Side-chain replacements in a nanobody against a META domain-containing protein

Target, the META domain-containing protein from Parapedobacter tibetensis: MIPFLLQIAGETQENSPVYIRFDKAKGSVNGFSGCNRFFGNFHNQDDYIKFNQLASTRMACAEAHKNKLEQEFLAILRDELLRFDVADQTLNIYKDDKLLLMFGLGPLEAL

Starting nanobody: EVQLQESGGGLVQAGGSLRLSCAASGRTYEIEFIGWFRQAPGKEREFVAEINGVVDVTYYADSVKGRFTISRDNAKNTVYLQMNSLKPEDTAVYYCAALEFGSEDFGYWGQGTQVTVSS

Modelled complex:
Amino acid sequence: MIPFLLQIAGETQENSPVYIRFDKAKGSVNGFSGCNRFFGNFHNQDDYIKFNQLASTRMACAEAHKNKLEQEFLAILRDELLRFDVADQTLNIYKDDKLLLMFGLGPLEAL
Amino acid sequence: EVQLQESGGGLVQAGGSLRLSCAASGRTYEIEFIGWFRQAPGKEREFVAEINGVVDVTYYADSVKGRFTISRDNAKNTVYLQMNSLKPEDTAVYYCAALEFGSEDFGYWGQGTQVTVSS
């Protein structure tokens, strides 16, 4: 099951190409931020989550809005003080009690 | 472990069309992208096209844009490369390759299928 981005900073994302995947055993995270693949590590304790060593591939999209979404998305993940919860079928990321990212926990669409 | 099997190669006249297939089996849920690469005699292997297995995203090499279309059928675990308006310079062995989530490089490769475009 791969979380797909549903909202970023209060804006609903229709058919977003952005997804995130966690590997708890390795403490690693990877995904697709709109134009590029990204990789990094994560650590969570209680309701805090922090992402470290985030790197990405360096392709540029022809569609300017995808580049902007990618920059905003990755900037949020790089913040020092994020909280998270899992509610119903969503994964939610907060800063200062403000919902910044909401992912839907939809079914895997693997090949 | 993922296994990839190409099919659909052959001989075609310039201006013609071919459709290549790549059937994936094994742990296909670990695949993030499926791509096509090609290698002509005496040349380095080059990227042709790739498709994300999760979202509707495709990429093409400039040399094939507008002529080739990559697509997928998740129910069949199969990726296709529709090649139209073929040119003699498209002659190569075409390889299907798979990229796992979290990997930087394509780690699974098919055996390759020969495409020959005659003038």

The site spanned target strands bearing Phe4, Tyr19, Arg21, Phe32 and Arg37, along with nearby loops that included Ile2, Pro17, Met59 and Leu111. All three binder loops, CDR1, CDR2 and CDR3, reached it. Structures and binding changes came from computational modelling of the interface, and nothing was measured. Numbering is sequential along each chain, without antibody conventions. Each candidate was compared with the parent sequence, the best design up to that point.

1. Binder Val57 to Ile altered a CDR2 residue that rested against target Phe32. Predicted binding was weaker, and the parent sequence stayed. The candidate could not be placed reliably on the target, so its contacts were unknown. Possibly the space beside the ring was too tight for an extra carbon.

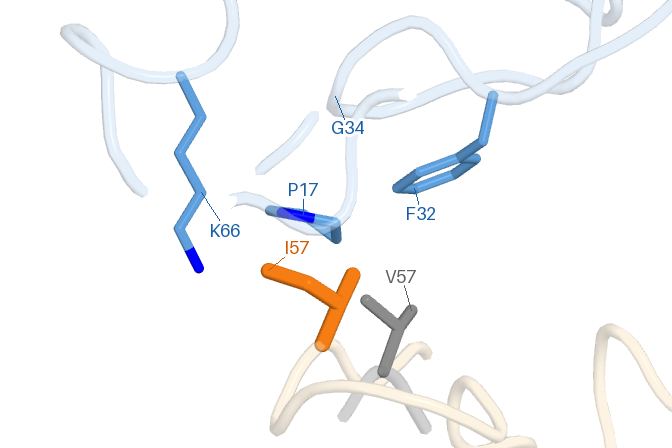
Val57 to Ile near target Pro17, Phe32, Gly34 and Lys66, with the old side chain gray, the new one orange and target residues blue. In every panel, a dashed line is a polar contact in that particular model; a bond that most other predictions lack is treated as absent in the text.

2. Ser103 to Asp and Glu104 to Leu were made together in CDR3, where both old residues hydrogen-bonded to target Arg37 through their backbones. The pair strengthened predicted binding and was carried forward. Asp103 kept its backbone bond, Leu104 lay against target Phe39, and binder Glu32 gained a salt bridge to Arg37. Leucine plausibly suited the aromatic surface better than a charged glutamate, though neither replacement was tested alone.

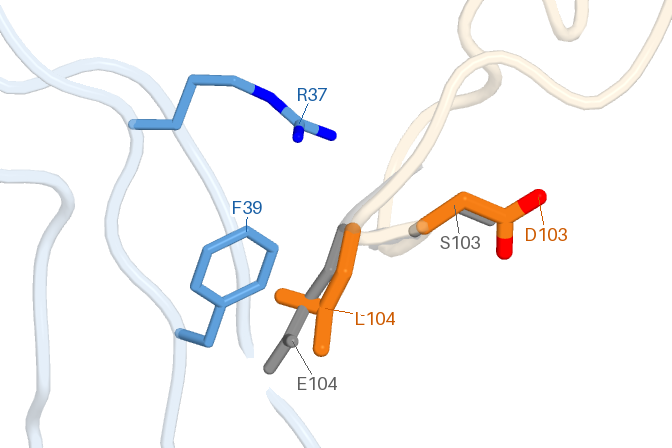
Ser103 to Asp and Glu104 to Leu, with target Arg37 and Phe39.

3. This candidate combined Gly53 to Phe in CDR2 with Asp103 to Asn. Gly53 had only grazed target Glu109 and Leu111, while Asp103 made the backbone bond to target Arg37. Predicted binding was essentially unchanged, so the parent sequence was kept. Phe53 found no consistent partner, and binder Glu30 lost its salt bridge to target Arg21. Asn103 preserved the backbone bond, which needs no particular side chain.

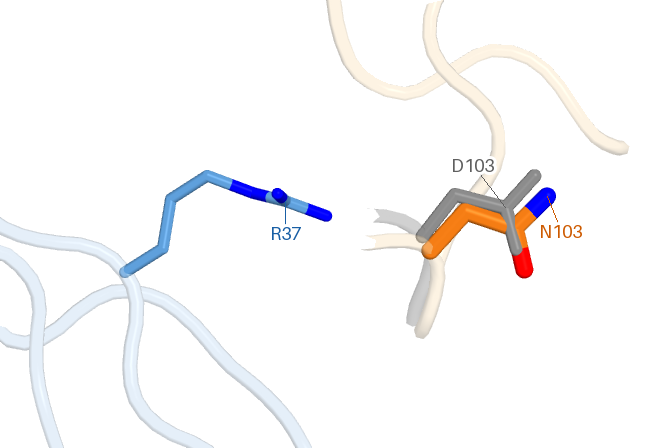
Asp103 to Asn, with target Arg37.

4. Leu99 to Asp put an acid in place of a CDR3 side chain lying against target Arg37. Predicted binding weakened, and the replacement was dropped. Asp99 did form a salt bridge with Arg37, as did binder Glu50, but the pose shifted. Binder Glu32 moved from Arg37 to target Arg21 and Asn30, Glu30 lost Arg21, and Tyr59 lost its hydrogen bond to the backbone of target Cys35. The new charge pairs apparently did not repay the rearrangement.

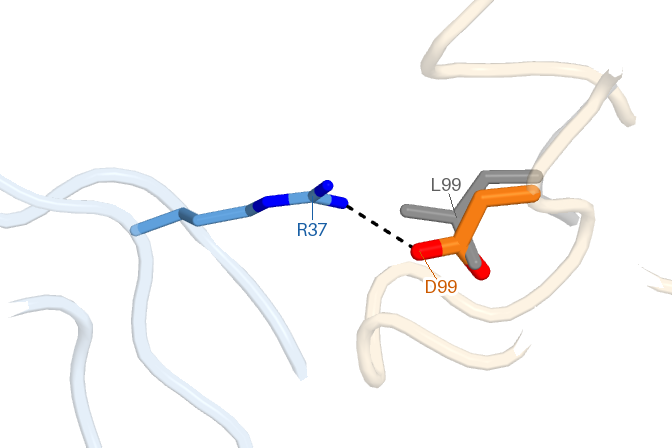
Leu99 to Asp beside target Arg37, with the old binder overlaid on the new pose.

5. Gly102 to Arg was paired with Asp103 to Asn in CDR3. Gly102 had lightly touched target Asn30, Arg37 and Phe39, next to the backbone bond from Asp103. Predicted binding was far weaker, and both were discarded. No dependable bound arrangement emerged. Because Asn103 had been tolerated in candidate 3, suspicion fell on Arg102, a long, positive side chain introduced near the target's own Arg37.

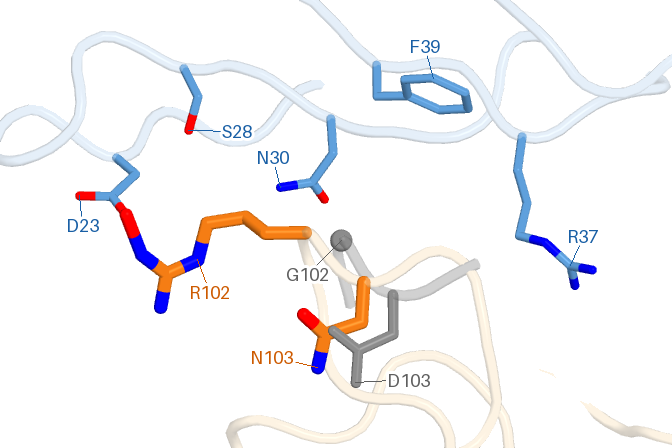
Gly102 to Arg and Asp103 to Asn, with target Asp23, Ser28, Asn30, Arg37 and Phe39.

6. Tyr29 to Asn in CDR1 accompanied Val55 to Gln in CDR2. Tyr29 had brushed target Ala110 and Leu111, whereas Val55 nestled among target Phe4, Pro17, Tyr19 and Phe32. The parent sequence remained, as predicted binding fell sharply. The candidate's placement was uncertain. A polar amide in that hydrophobic cluster seemed the likelier cause, although Asn29 may have contributed.

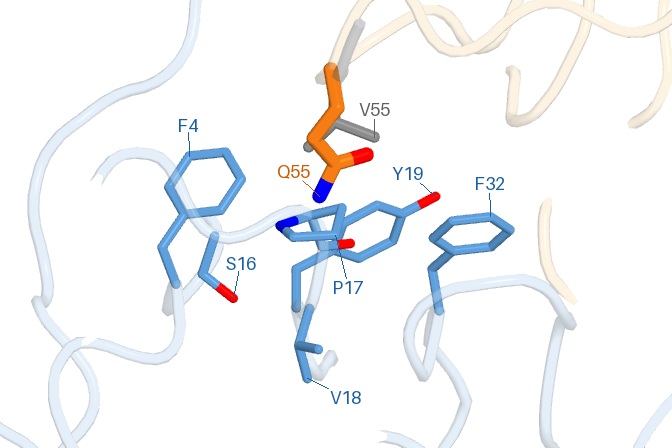
Val55 to Gln near target Phe4, Pro17, Tyr19 and Phe32, with the candidate overlaid on the earlier pose.

7. Thr28 to Ser removed a methyl group from a CDR1 residue that, in this parent sequence, just reached target Ala110 and Leu111. Weaker binding was predicted, and Thr28 was retained. The model gave no trustworthy pose, and such marginal contacts did not explain the loss.

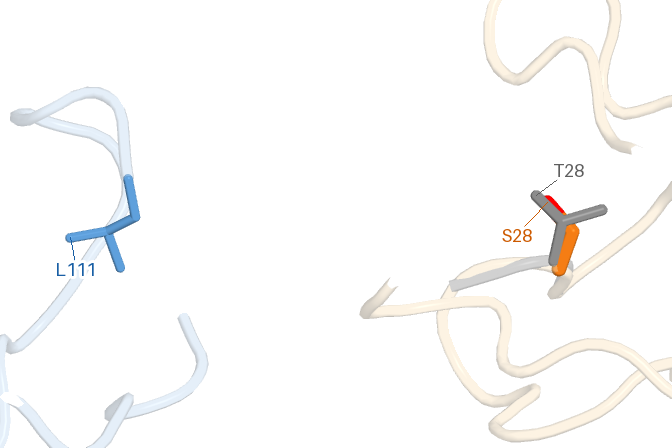
Thr28 to Ser, with target Leu111.

8. Phe33 to Met exchanged a CDR1 ring lying against target Arg37 for a flexible chain. Predicted binding held about level, and the parent sequence stood. Met33 also lay against Arg37, suggesting that this contact needed nonpolar surface but not necessarily a ring.

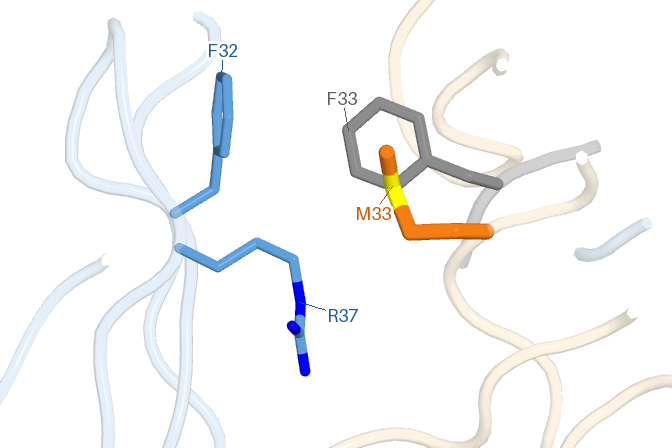
Phe33 to Met, with target Phe32 and Arg37.

9. Gly53 to Leu came with Leu99 to Ala. Gly53 had sat at the fringe of target Glu109 and Leu111, and Leu99 against target Arg37. Predicted binding was far stronger, and this became the parent sequence. Leu53 met Leu111, while Ala99 scarcely reached Arg37. Binder Glu50 gained a salt bridge and Leu104 a backbone hydrogen bond to Arg37, and framework Phe47 met target Met59. The salt bridges from binder Glu30 and Glu32 disappeared, as did the Tyr59 bond to target Cys35. Added hydrophobic contact and more room around Arg37 could both have helped, but their shares were not separated.

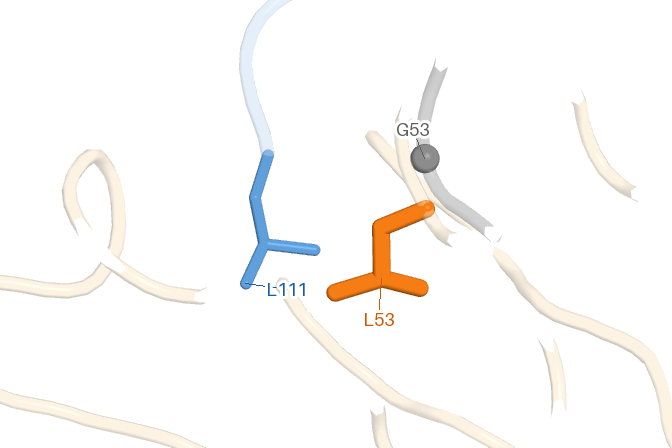
Gly53 to Leu, with target Leu111.

10. Asn52 to Tyr and Tyr59 to Glu both lay in CDR2. Asn52 had hydrogen-bonded to target Tyr19, and Tyr59 had leaned on target Met59 and Ala60. The prediction was for much weaker binding, and neither was kept. The complex could not be modelled with confidence. A bulky ring may have disrupted the bond to Tyr19, or a charge may have been unsuited to the nonpolar Met59 surface.

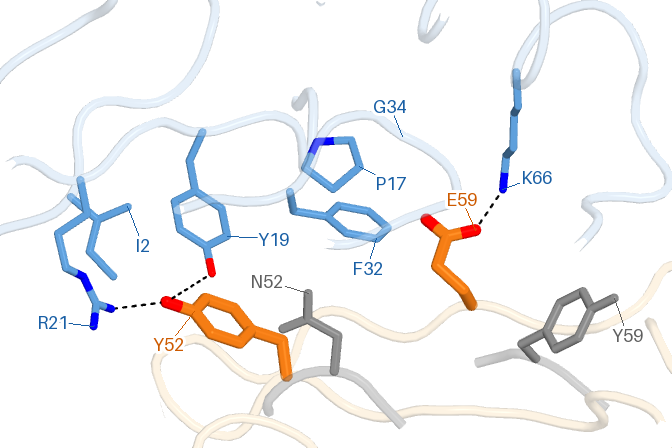
Asn52 to Tyr and Tyr59 to Glu, with target residues including Tyr19, Phe32, Gly34 and Lys66.

11. Ile31 to Tyr in CDR1 was combined with Phe101 to Leu in CDR3. Ile31 had skimmed target Leu111, and Phe101 had covered target Ile2 and Arg21. Predicted binding dropped steeply, leaving the parent sequence in place. Tyr31 made no lasting contact and Leu101 hardly reached Arg21, although binder Glu32 gained a salt bridge to Arg21 and Phe106 met target Arg37. Losing a broad ring that could lie along the arginine was a plausible, though not isolated, cause.

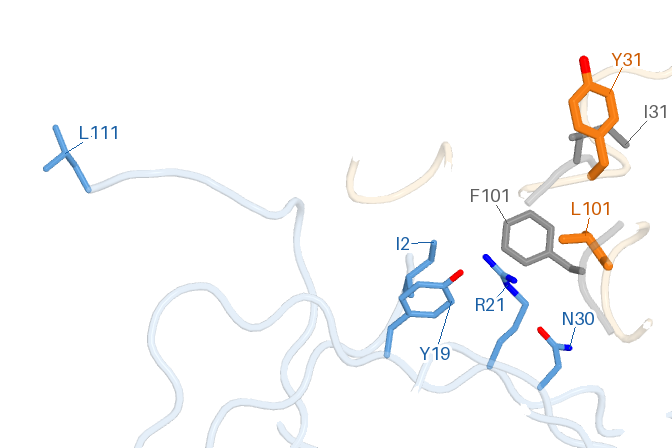
Phe101 to Leu and Ile31 to Tyr, with target Ile2, Tyr19, Arg21, Asn30 and Leu111.

12. Ile31 to Gly and Tyr59 to Ser shortened two binder side chains, the first marginally touching target Leu111 and the second lying on target Met59 and Ala60. The candidate was set aside with weaker predicted binding. Gly31 had no stable partner, and Ser59 only grazed Met59. The cost might have come from lost contact or from glycine loosening CDR1.

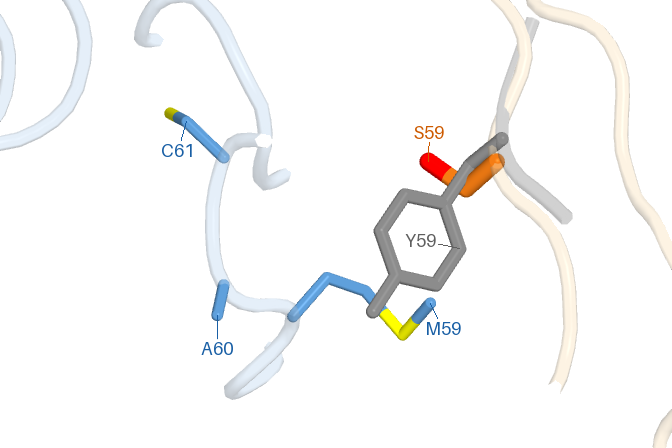
Tyr59 to Ser, with target Met59, Ala60 and Cys61.

13. Asn52 to Val was joined by Asp105 to Glu in CDR3. Asn52 supplied a hydrogen bond to target Tyr19, while Asp105 made only glancing contact with target Arg37. Far weaker predicted binding ruled out the pair. No reliable pose was found. Valine's side chain cannot hydrogen-bond, and together with candidate 10 this suggested a need for Asn52, although both tests included a second replacement.

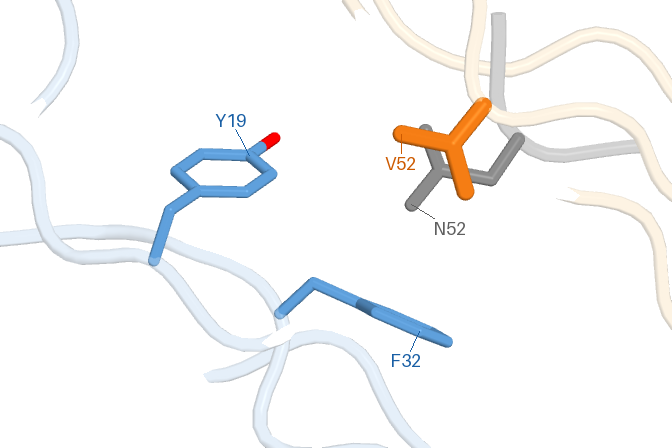
Asn52 to Val, with target Tyr19 and Phe32.

14. Phe33 to Met was tried in the current parent sequence, where the ring contacted target Phe32 as well as Arg37. This time predicted binding was stronger, and Met33 was adopted. It touched only Arg37. Binder Glu32 shifted its packing from target Tyr19 to Arg37, and Glu50 lost its salt bridge. The contacts offered no clear explanation, but comparison with candidate 8 showed that the effect depended on the rest of the sequence.

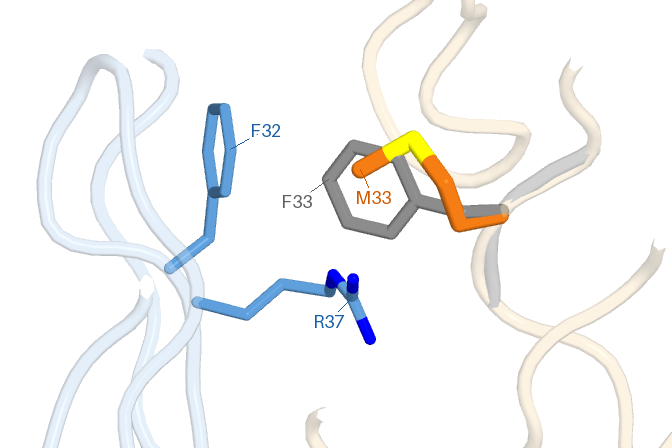
Phe33 to Met, with target Phe32 and Arg37.

15. Glu32 to Tyr in CDR1 was made with Phe101 to Leu. Glu32 had hydrogen-bonded to target Tyr19 and rested on target Arg37, while Phe101 lay over target Ile2 and Arg21. Binding was predicted to be much weaker, and the parent sequence was unchanged. The candidate's position on the target was unresolved. Leu101 had now featured in two large losses, though a bulky Tyr32 might also have disturbed the bond to Tyr19.

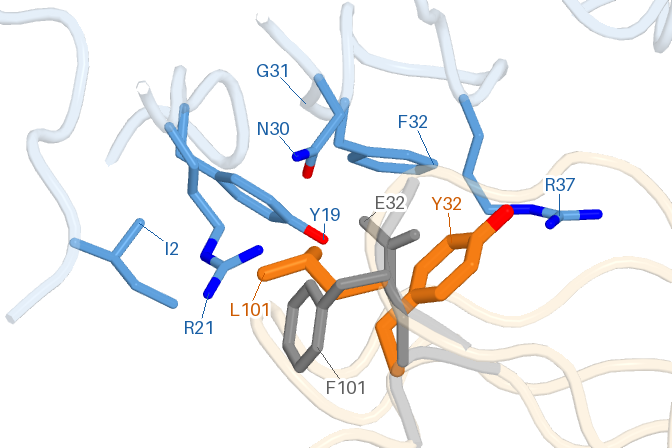
Glu32 to Tyr and Phe101 to Leu near target Ile2, Tyr19, Arg21 and Arg37, with the candidate overlaid on the earlier pose.

16. Tyr59 to Gly was paired with Gly102 to Ala. Tyr59 had lain on target Met59 and Ala60, and Gly102 had just reached target Asn30 and Phe39. Predicted binding grew stronger, and both were kept. Ala102 fitted against Asn30 and Phe39, and Gly59 made only faint contact with Met59. Binder Glu50 now met Met59, and Asn52 met target Phe32. A methyl may have filled a gap unsuited to arginine. The Tyr59 ring was evidently dispensable here, which hinted that Gly31 had contributed to the loss in candidate 12.

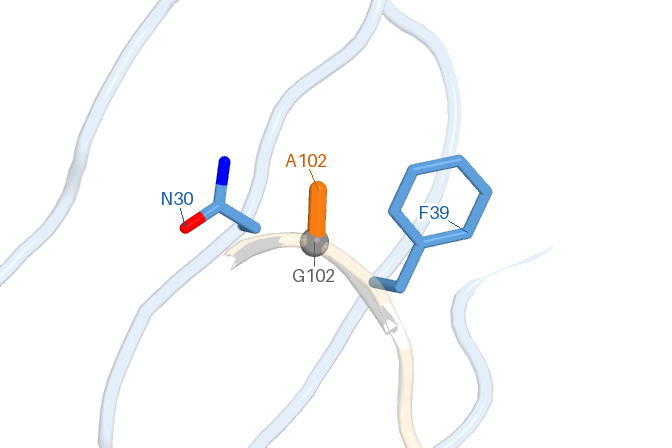
Gly102 to Ala, with target Asn30 and Phe39.

Candidate 16 was the best design overall, with a confidently modelled interface and far stronger predicted binding than the start. It carried Met33, Leu53, Gly59, Ala99, Ala102, Asp103 and Leu104.

Final nanobody: EVQLQESGGGLVQAGGSLRLSCAASGRTYEIEMIGWFRQAPGKEREFVAEINLVVDVTGYADSVKGRFTISRDNAKNTVYLQMNSLKPEDTAVYYCAAAEFADLDFGYWGQGTQVTVSS

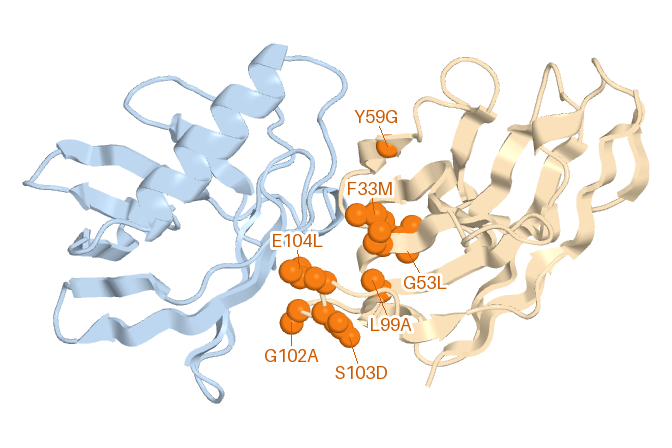
The final complex, with the target pale blue, the binder pale orange and side chains differing from the start as orange spheres.

The predictions favored compact hydrophobic side chains, valines at binder positions 54, 55 and 57, over the target patch of Ile2, Phe4, Pro17, Tyr19 and Phe32. They also favored keeping Glu32 and Asn52 as hydrogen-bond partners for target Tyr19, and the Phe101 ring against target Arg21. Around target Arg37, the preferred arrangement was a flexible Met33, a small Ala99 and backbone hydrogen bonds from positions 103 and 104. Beside it, Ala102 and Leu104 covered target Phe39, with the leucine extending to target Phe38 and the Ala55 to Thr57 loop. Binder Phe47 and Glu50 met target Met59.

The model disfavored Ile57, Ser28 and Asp99 individually. Gln55, Leu101, Arg102 and replacements at 31, 32 or 52 also looked worth avoiding, though they were tested only in pairs. Overall, the predictions favored close nonpolar fit and preserved hydrogen bonds over added salt bridges.